The target is a DUF2917 domain-containing protein from an unclassified Roseateles, possibly a single domain of it, and the binder is an antibody Fv. The site is a run of strand and loop near the target's N-terminus, together with a few residues from farther along the chain.

Target sequence: MNTASIDAQELALPRRGPVQHLDCEAGAAAELLVLEGRVWLTREGWLDDHFLAAGERWTVAGPARLHVSADGGDAALLALRRRSG

Starting heavy and light chains: VH: EVQLQQSGAELVKPGASVKLSCKASGYTFTSYNMHWVKQRPGQGLEWIGLIDPDSDKTYYNEKFKTRATLTVDKSSSTAYMQLSSLTSEDSAVYYCARTYARYYYLELGVWGTGTTVTVSS VL: QIVLTQSPALMAASPGEKVTITCSVSSSVISRLLHWYQQKSETSPKPWIYGTSNLASGVPIRFSGSGSGTSYSLTISSLEAEDAATYYCQQSDYMPWTFGGGTKLEIK

Structure prediction before any mutation:
Amino acid sequence: MNTASIDAQELALPRRGPVQHLDCEAGAAAELLVLEGRVWLTREGWLDDHFLAAGERWTVAGPARLHVSADGGDAALLALRRRSG
Amino acid sequence: EVQLQQSGAELVKPGASVKLSCKASGYTFTSYNMHWVKQRPGQGLEWIGLIDPDSDKTYYNEKFKTRATLTVDKSSSTAYMQLSSLTSEDSAVYYCARTYARYYYLELGVWGTGTTVTVSS
Amino acid sequence: QIVLTQSPALMAASPGEKVTITCSVSSSVISRLLHWYQQKSETSPKPWIYGTSNLASGVPIRFSGSGSGTSYSLTISSLEAEDAATYYCQQSDYMPWTFGGGTKLEIK
């Protein structure tokens, strides 16, 4: 896993809000770090659910579409890093 | 260069319906949710709902759920709001709005020009 | 739903004065999801401060925002005539999104 660039941003997931979609392009990777709250995460086309608490990380190689939302009754914050190369 | 151009003023009778449009330009229409906001004269702002133009999934403020319908036409990059069973309480300016960034703080960073709806008695 | 109560609803102040507008939130929200808008007569609202303390593009540095939990504020360090407007707070923490009732700021 090597990248030519790193792109990082904060994402907020509101309570009772819409499920949010994160795309990772072919040839790229994404790492999610939960900063606050709890996150329910799924990958389109896959059966596994992932529940992440504050401090937990999760990574994916593209192509992928992720579905994320706050879990556990509070809003959540994520850090998202994308690597392309 | 991101712009949301809304349709012109509407004068309608009580009990009728109106369909307002919001044409988006300068960005990938399906990548951002479209929100709708009501403002009555001299009054504050009220969130009506949002539509995800990629999936057509809608989310409504319960206050408007039975009378408002949000749709999109992806081919023309246009969002629509239909409001039915109009009363004088529906006389207002209606805005479409988009978040500044898809994943960021979810503030409504881009607002349409607004459409004034007047419900005549 | 979450109710945002702004205070005062209406105020007037002289150029050069410090102005503080408050937004009380009926249950705690995260600061990243509390925003402020400026609206002048006959125009659309403009994003002004987002995520409690971040100035939107083009907003003068005399504006600042602060707060956490249930208590937030917008401050103008030295009022200018162009700042006359109505200011709204808004939360995007818990759907439905809700706005405060607005604070109309006038110049004496």

Numbering runs sequentially along each chain. Residues labelled heavy or light are the antibody's, and all others are the target's. Every structure and binding effect here is a prediction from modelled interfaces, with nothing measured.

In the starting model, CDR-H3 lies along the target strand from Gln9 to Ala12 and reaches His21 and Leu22. CDR-L3 follows the loop from Pro14 to Pro18, with heavy Leu50 and Tyr59 also resting on Pro18. CDR-L1 covers Ala75 and Leu77. Salt bridges join light Arg32 to Glu10, light Asp93 to Arg15, and heavy Asp54 to Arg65. Each variant is compared with the parent sequence, meaning the best design up to that point.

With light Ser92→Lys, predicted engagement of the target wanes sharply. The serine, in CDR-L3, only grazes Pro14, and with lysine the model finds no reliable binding mode. A long, charged side chain probably has no room here, next to the residues that hold the target loop. The swap is dropped.

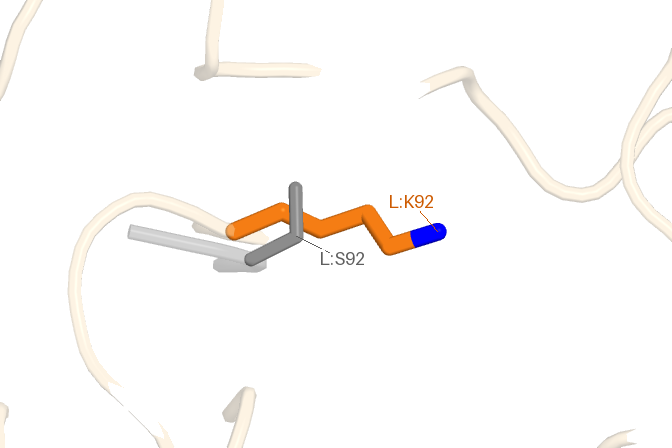
Light Ser92→Lys, with the old side chain gray and the new one orange; target residues, blue in these close-ups, are too distant to be drawn here. Here and below, any dashes link polar atoms that lie close in one sampled model; the discussion ignores those that don't recur across predictions.

For heavy Arg102→Tyr, predicted affinity improves. The arginine, in CDR-H3, merely brushes Gln20, His21 and Asp23. With tyrosine the pose shifts, and the backbone at this position hydrogen-bonds to Gln9. Heavy Thr30 picks up Arg65 and heavy Ser31 picks up Asp23, while light Tyr94 loses Arg16 and light Met95 loses its backbone bond to Arg15. Since the new bond at the swapped position uses the main chain, the benefit may lie in how the Fv settles more than in the ring itself. This variant becomes the parent sequence.

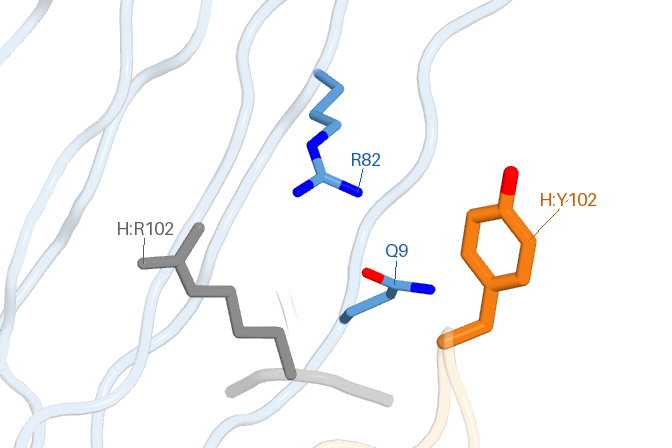
Heavy Arg102→Tyr with target Gln9 and Arg82, the old binder laid onto the new pose.

Heavy Asn33→Ser gives a binder predicted to be looser than the parent sequence. The asparagine, in CDR-H1, hydrogen-bonds to the backbone of Val19, a reach the shorter serine presumably cannot make. The pose changes, and the target's N-terminal Met1, Asn2 and Thr3 meet the heavy chain, with the serine's backbone bonding to Asn2. The links to Arg65 and Asp23 from heavy Thr30 and Ser31 disappear. Contacts with a probably flexible terminus seem a poor exchange, and asparagine stays.

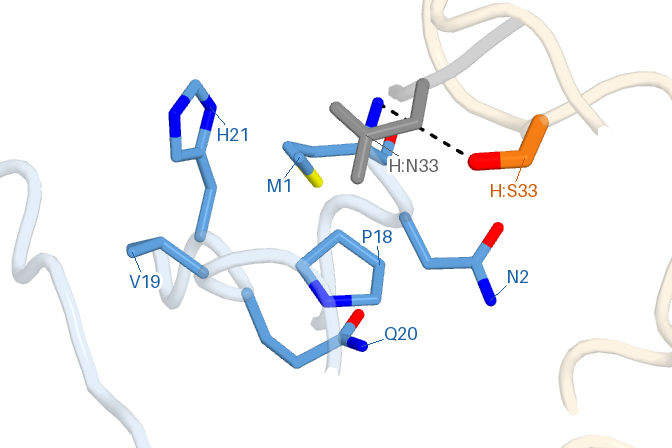
Heavy Asn33→Ser with target Met1, Asn2 and Pro18 through His21.

Heavy Asp52→Met and light Met95→Glu, modelled together, appear to impair binding severely. In the parent sequence, the CDR-H2 aspartate lies against His21 and hydrogen-bonds to it, and the CDR-L3 methionine covers Gly17 and Pro18. The variant has no convincing placement on the target. One swap removes a hydrogen-bond acceptor and the other puts a charge on a nonpolar contact, so this result cannot tell us which matters. The pair is discarded.

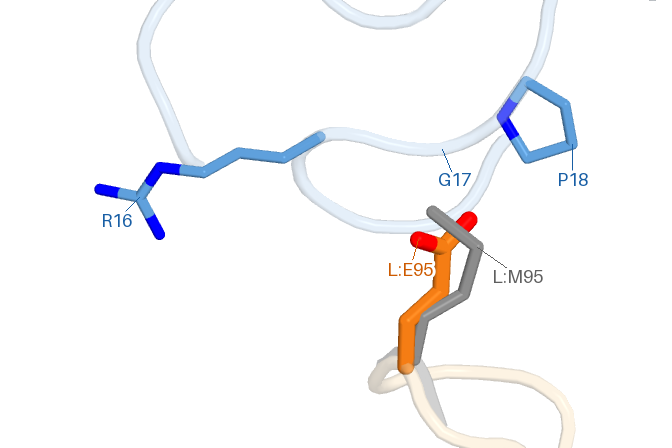
Light Met95→Glu with target Arg16, Gly17 and Pro18, the variant laid onto the earlier design's pose.

I would sum up the prediction for heavy Leu50→Met with heavy Tyr105→Asp as much worse. The leucine sits on Pro18, while the tyrosine lies over Glu10 and Ala12 and hydrogen-bonds to Glu10. No trustworthy complex emerges after the swaps. Aspartate would remove the ring and place an acid beside an acid, which is a plausible cause, though the more flexible methionine may contribute too. Neither is kept.

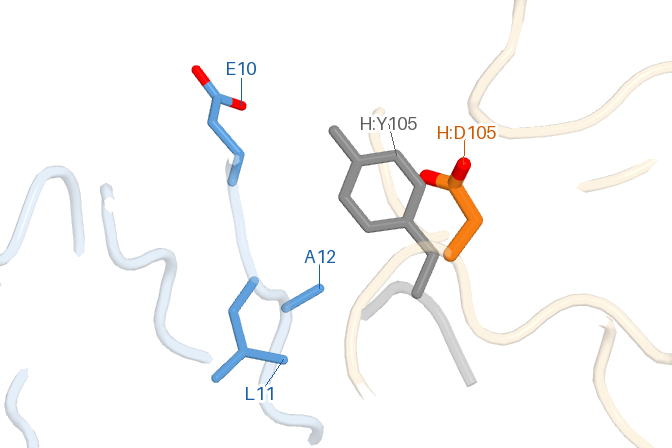
Heavy Tyr105→Asp with target Glu10, Leu11 and Ala12.

With light Ile30→Leu in place, the model suggests weaker binding. The isoleucine, in CDR-L1, rests against Ala75, whereas leucine only skims Ala12, Glu36, Ala75 and Ala76. Across the interface, heavy Thr30 loses Arg65 and heavy Asn33 loses Val19. The two side chains are isomers, so I read this as a matter of shape, with branching close to the backbone giving the better fit. Isoleucine is retained.

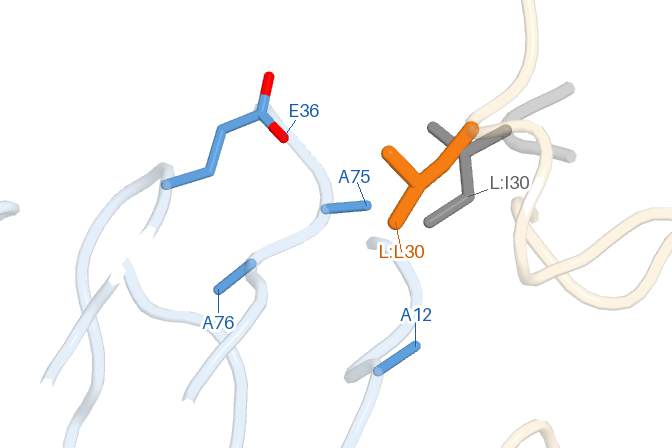
Light Ile30→Leu with target Ala12, Glu36, Ala75 and Ala76.

In the light Arg32→Phe variant, computed engagement falls steeply. This CDR-L1 arginine does two jobs, forming a salt bridge with Glu10 and laying its side chain against Glu10 and Leu77. With phenylalanine the model cannot settle on a complex. A ring might cover the leucine, but it offers nothing to a carboxylate, so the lost charge pairing is the likely trouble. The parent sequence stands.

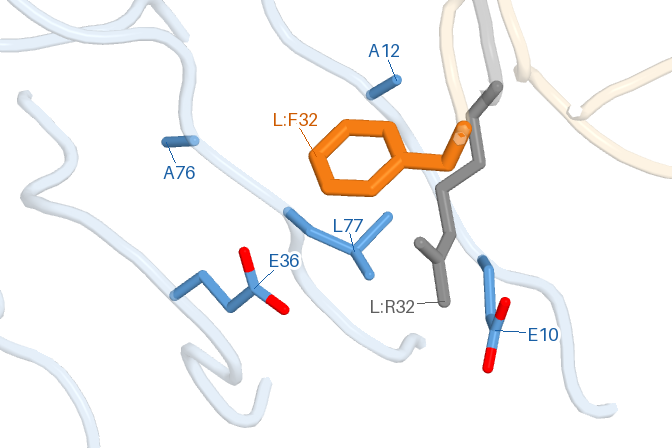
Light Arg32→Phe with target Glu10, Ala12, Glu36, Ala76 and Leu77.

For heavy Asp54→Ile, predicted affinity is badly compromised. The aspartate, in CDR-H2, touches His21 and pairs with Arg65, although it also sits near the like charge of Glu44. Isoleucine keeps only the His21 contact. The pose moves, bringing heavy Tyr103 onto Leu11 and Ala12 and light Tyr94 to Arg16, but heavy Thr30 and Ser31 lose their hydrogen bonds. The salt bridge appears to be worth more than relief from Glu44, and the swap is dropped.

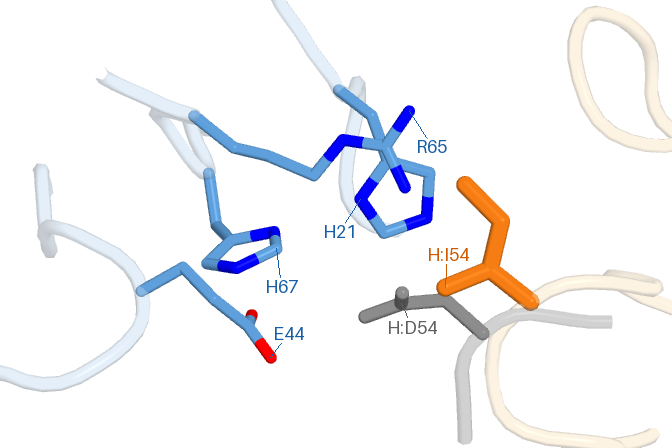
Heavy Asp54→Ile with target His21, Glu44, Arg65 and His67.

Heavy Ala101→Gly with light Met95→Glu yields a binder predicted to be tighter than the parent sequence. Heavy position 101, in CDR-H3, makes no lasting contact as either residue. At light 95, methionine's contact with Gly17 and Pro18 gives way to glutamate lying along Arg16 and Gly17, with a main-chain hydrogen bond to Arg16. Light Asp93 gains bonds to the backbone of Arg15 and Arg16, and light Ile30 reaches Leu77, while heavy Thr30 and Ser31 let go of Arg65 and Asp23.

An acid may suit this arginine-rich loop, although the glutamate makes no salt bridge, and glycine may let CDR-H3 relax. Neither swap can be credited alone, and both enter the parent sequence.

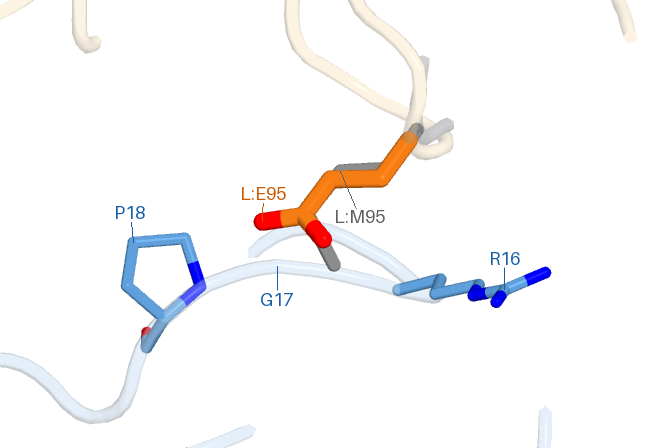
Light Met95→Glu with target Arg16, Gly17 and Pro18.

Heavy Asp52→Met, now modelled by itself, appears to impair binding greatly. The hydrogen bond to His21 goes, and methionine makes only glancing contact with Pro18 and Val19. Heavy Leu106 also comes off Gln20, and moving heavy Asp54 away from Glu44 does not compensate. The position seems to need a short polar partner for the histidine, which could also explain the earlier result when this swap accompanied light Met95→Glu. Aspartate stays.

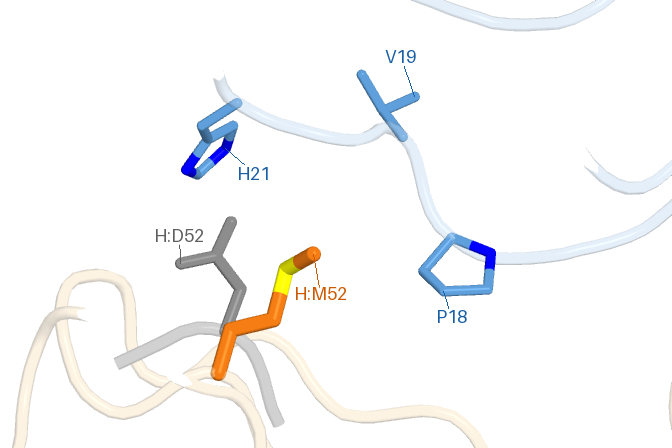
Heavy Asp52→Met with target Pro18, Val19 and His21.

The short verdict on heavy Tyr59→Leu is that it is predicted to be far worse. The CDR-H2 tyrosine lies against Pro18, and with leucine no dependable pose is found. Aromatic faces pair well with proline rings, and a smaller aliphatic side chain apparently cannot stand in. The swap is not carried forward.

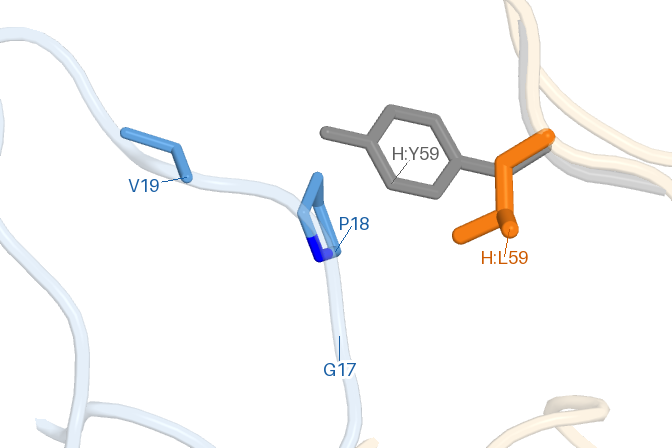
Heavy Tyr59→Leu with target Gly17, Pro18 and Val19, the variant laid onto the earlier design's pose.

With light Ser28→Trp in place, the binder is expected to bind much more weakly. This CDR-L1 serine hydrogen-bonds to Arg15 through its backbone, and the tryptophan variant cannot be placed with any confidence. Tryptophan has the same backbone atoms, so the contact alone does not explain the loss, though its bulk may disturb the loop. Serine remains.

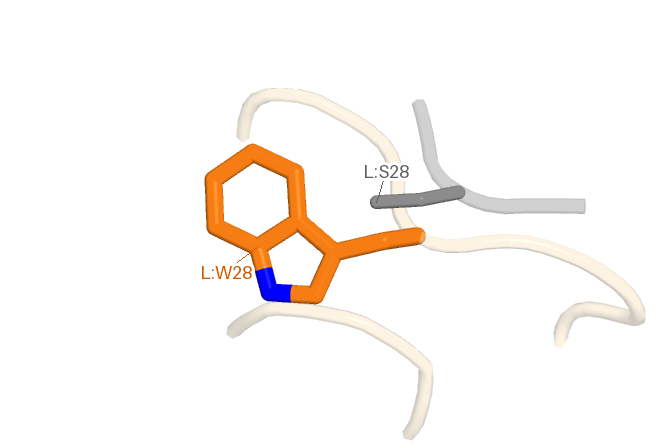
Light Ser28→Trp, with no target residue close enough to be drawn.

With light Ile30→Glu, modelled engagement drops off sharply. Isoleucine now covers both Ala75 and Leu77, and glutamate leaves the model without a credible complex. A carboxylate is ill suited to that nonpolar patch, particularly with Glu36 nearby. Taken with the leucine variant, this suggests that both hydrophobicity and shape count here. The parent sequence is unchanged.

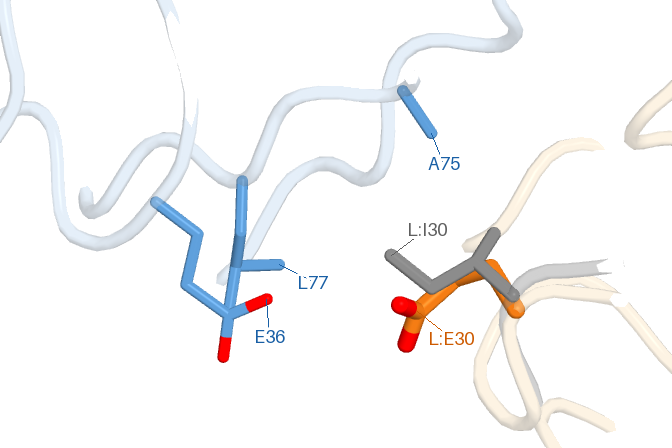
Light Ile30→Glu with target Glu36, Ala75 and Leu77.

For heavy Tyr59→Arg, computed affinity is severely compromised. Locally the arginine looks respectable, keeping the Pro18 contact, adding Gly17 and hydrogen-bonding to the backbone of Arg16. Heavy Thr30 and Ser31 also regain bonds to Arg65 and Asp23. But light Ser28 and Asp93 lose their backbone bonds to Arg15, and light Ile30 leaves Leu77. As with leucine, I suspect the aromatic ring is missed, here at the cost of the light chain's seating. Tyrosine is kept.

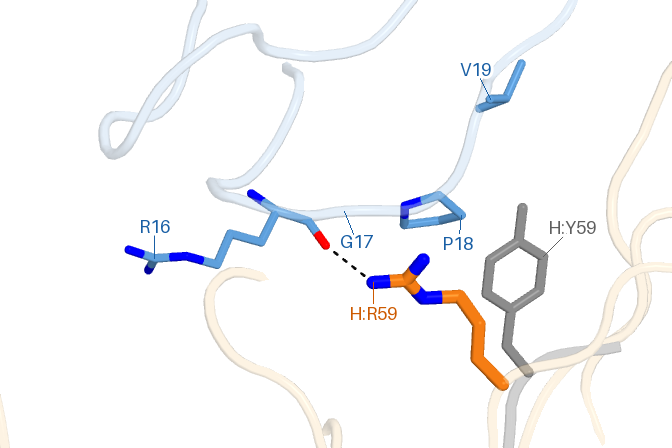
Heavy Tyr59→Arg with target Arg16, Gly17, Pro18 and Val19.

Heavy Asp54→Ala with heavy Tyr104→Arg produces a binder predicted to be far looser than the parent sequence. The aspartate supplies the Arg65 salt bridge, while the CDR-H3 tyrosine leans on Gln9 and pairs its backbone with Ala12. The variant has no well-defined binding mode. Losing the salt bridge would fit the isoleucine result at heavy 54, but the arginine's share cannot be separated out. Both swaps are dropped.

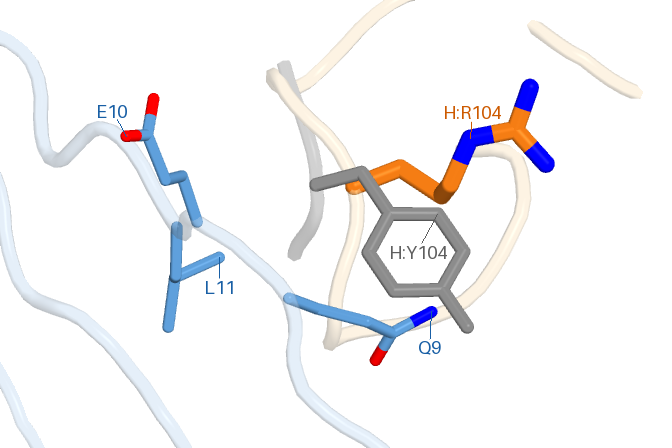
Heavy Tyr104→Arg with target Gln9, Glu10 and Leu11.

Heavy Tyr103→His and heavy Leu106→Val, modelled together in CDR-H3, appear to weaken binding. Tyrosine covers Leu11 and Leu22, whereas histidine holds no consistent contact. Valine keeps leucine's contact with Pro14 but loses Gln20. Light Asp93 and Glu95 give up hydrogen bonds to the backbone of Arg15 and Arg16, while heavy Thr30 and Ser31 recover theirs to Arg65 and Asp23. Both new side chains are smaller and probably leave the interface underfilled, though either could dominate. Neither is adopted.

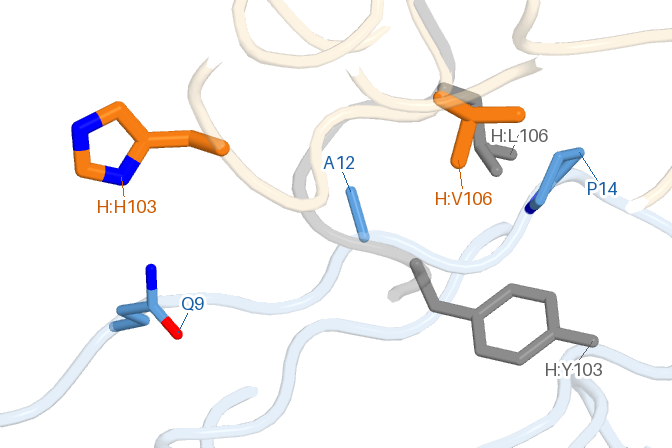
Heavy Tyr103→His and Leu106→Val with target Gln9, Ala12 and Pro14, the old binder laid onto the new pose.

Heavy Leu50→Tyr with light Val29→Ala comes out, in short, far worse in the prediction. The leucine contacts Pro18, while the CDR-L1 valine has no persistent contact with the target. The model offers no reliable complex for the pair. Tyrosine may crowd the proline, or alanine may weaken the internal support of CDR-L1. Heavy 50 has only been changed alongside other swaps, so its role remains uncertain, and the parent sequence stands.

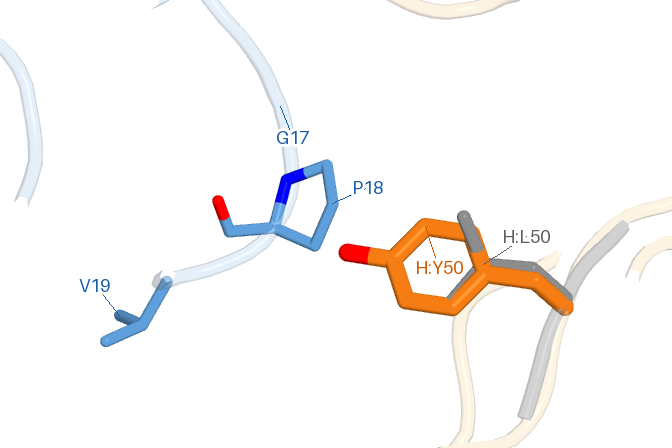
Heavy Leu50→Tyr with target Gly17, Pro18 and Val19, the variant laid onto the earlier design's pose.

With light Ser92→Ala in place, the model suggests stronger binding. Alanine only grazes Pro14, just as serine does, and the visible gain is that light Trp97 now meets Gly17. The contacts explain little, but removing the hydroxyl may let CDR-L3 sit more snugly, and a tight space would also fit the lysine result. This variant becomes the parent sequence.

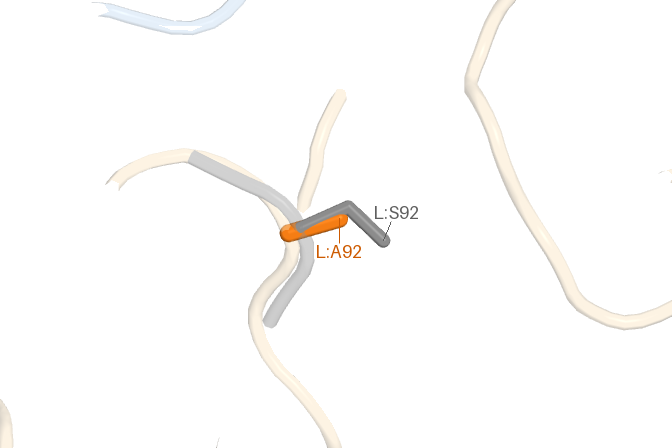
Light Ser92→Ala, with no target residue near enough to be drawn.

That variant is the best design overall, carrying heavy Ala101→Gly and Arg102→Tyr with light Ser92→Ala and Met95→Glu. It is predicted to bind far better than the starting design, and its interface is modelled with confidence.

Final heavy and light chains: VH: EVQLQQSGAELVKPGASVKLSCKASGYTFTSYNMHWVKQRPGQGLEWIGLIDPDSDKTYYNEKFKTRATLTVDKSSSTAYMQLSSLTSEDSAVYYCARTYGYYYYLELGVWGTGTTVTVSS VL: QIVLTQSPALMAASPGEKVTITCSVSSSVISRLLHWYQQKSETSPKPWIYGTSNLASGVPIRFSGSGSGTSYSLTISSLEAEDAATYYCQQADYEPWTFGGGTKLEIK

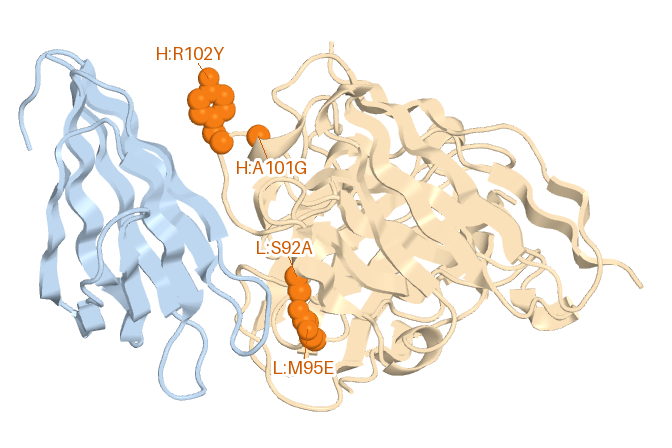
The whole final complex, with the target pale blue, the binder pale orange and the side chains that differ from the start as orange spheres.

The predictions favor a binder that follows the target's backbone along both strand and loop. On the strand, heavy Tyr102 bonds to Gln9 through its main chain, heavy Tyr104 pairs with Ala12, and heavy Tyr105 covers Glu10 and Ala12. Leu11 and Leu22 appear to want an aromatic cover, supplied by heavy Tyr103 in earlier models and heavy Tyr104 in the final one. On the loop, light Ser28, Asp93, Tyr94 and Glu95 hold Arg15 and Arg16, with backbone hydrogen bonds prominent, and heavy Leu106 and light Leu33 flank Pro14. Pro18 is cradled by heavy Leu50, heavy Tyr59 and light Trp97.

Around that core, the models favor a positive charge at light 32 for Glu10, aspartate at heavy 52 for His21 and at heavy 54 for Arg65, an aromatic ring at heavy 59, isoleucine at light 30 for Ala75 and Leu77, and small residues at light 28 and 92. They argue against replacing those charged partners with hydrophobic side chains, putting an acid on the nonpolar patch, adding bulk beside the target loop, or shortening heavy Asn33. They also disfavor gaining contacts at heavy Thr30 and Ser31 when the price is the light chain's hold on Arg15 and Arg16 in the later designs.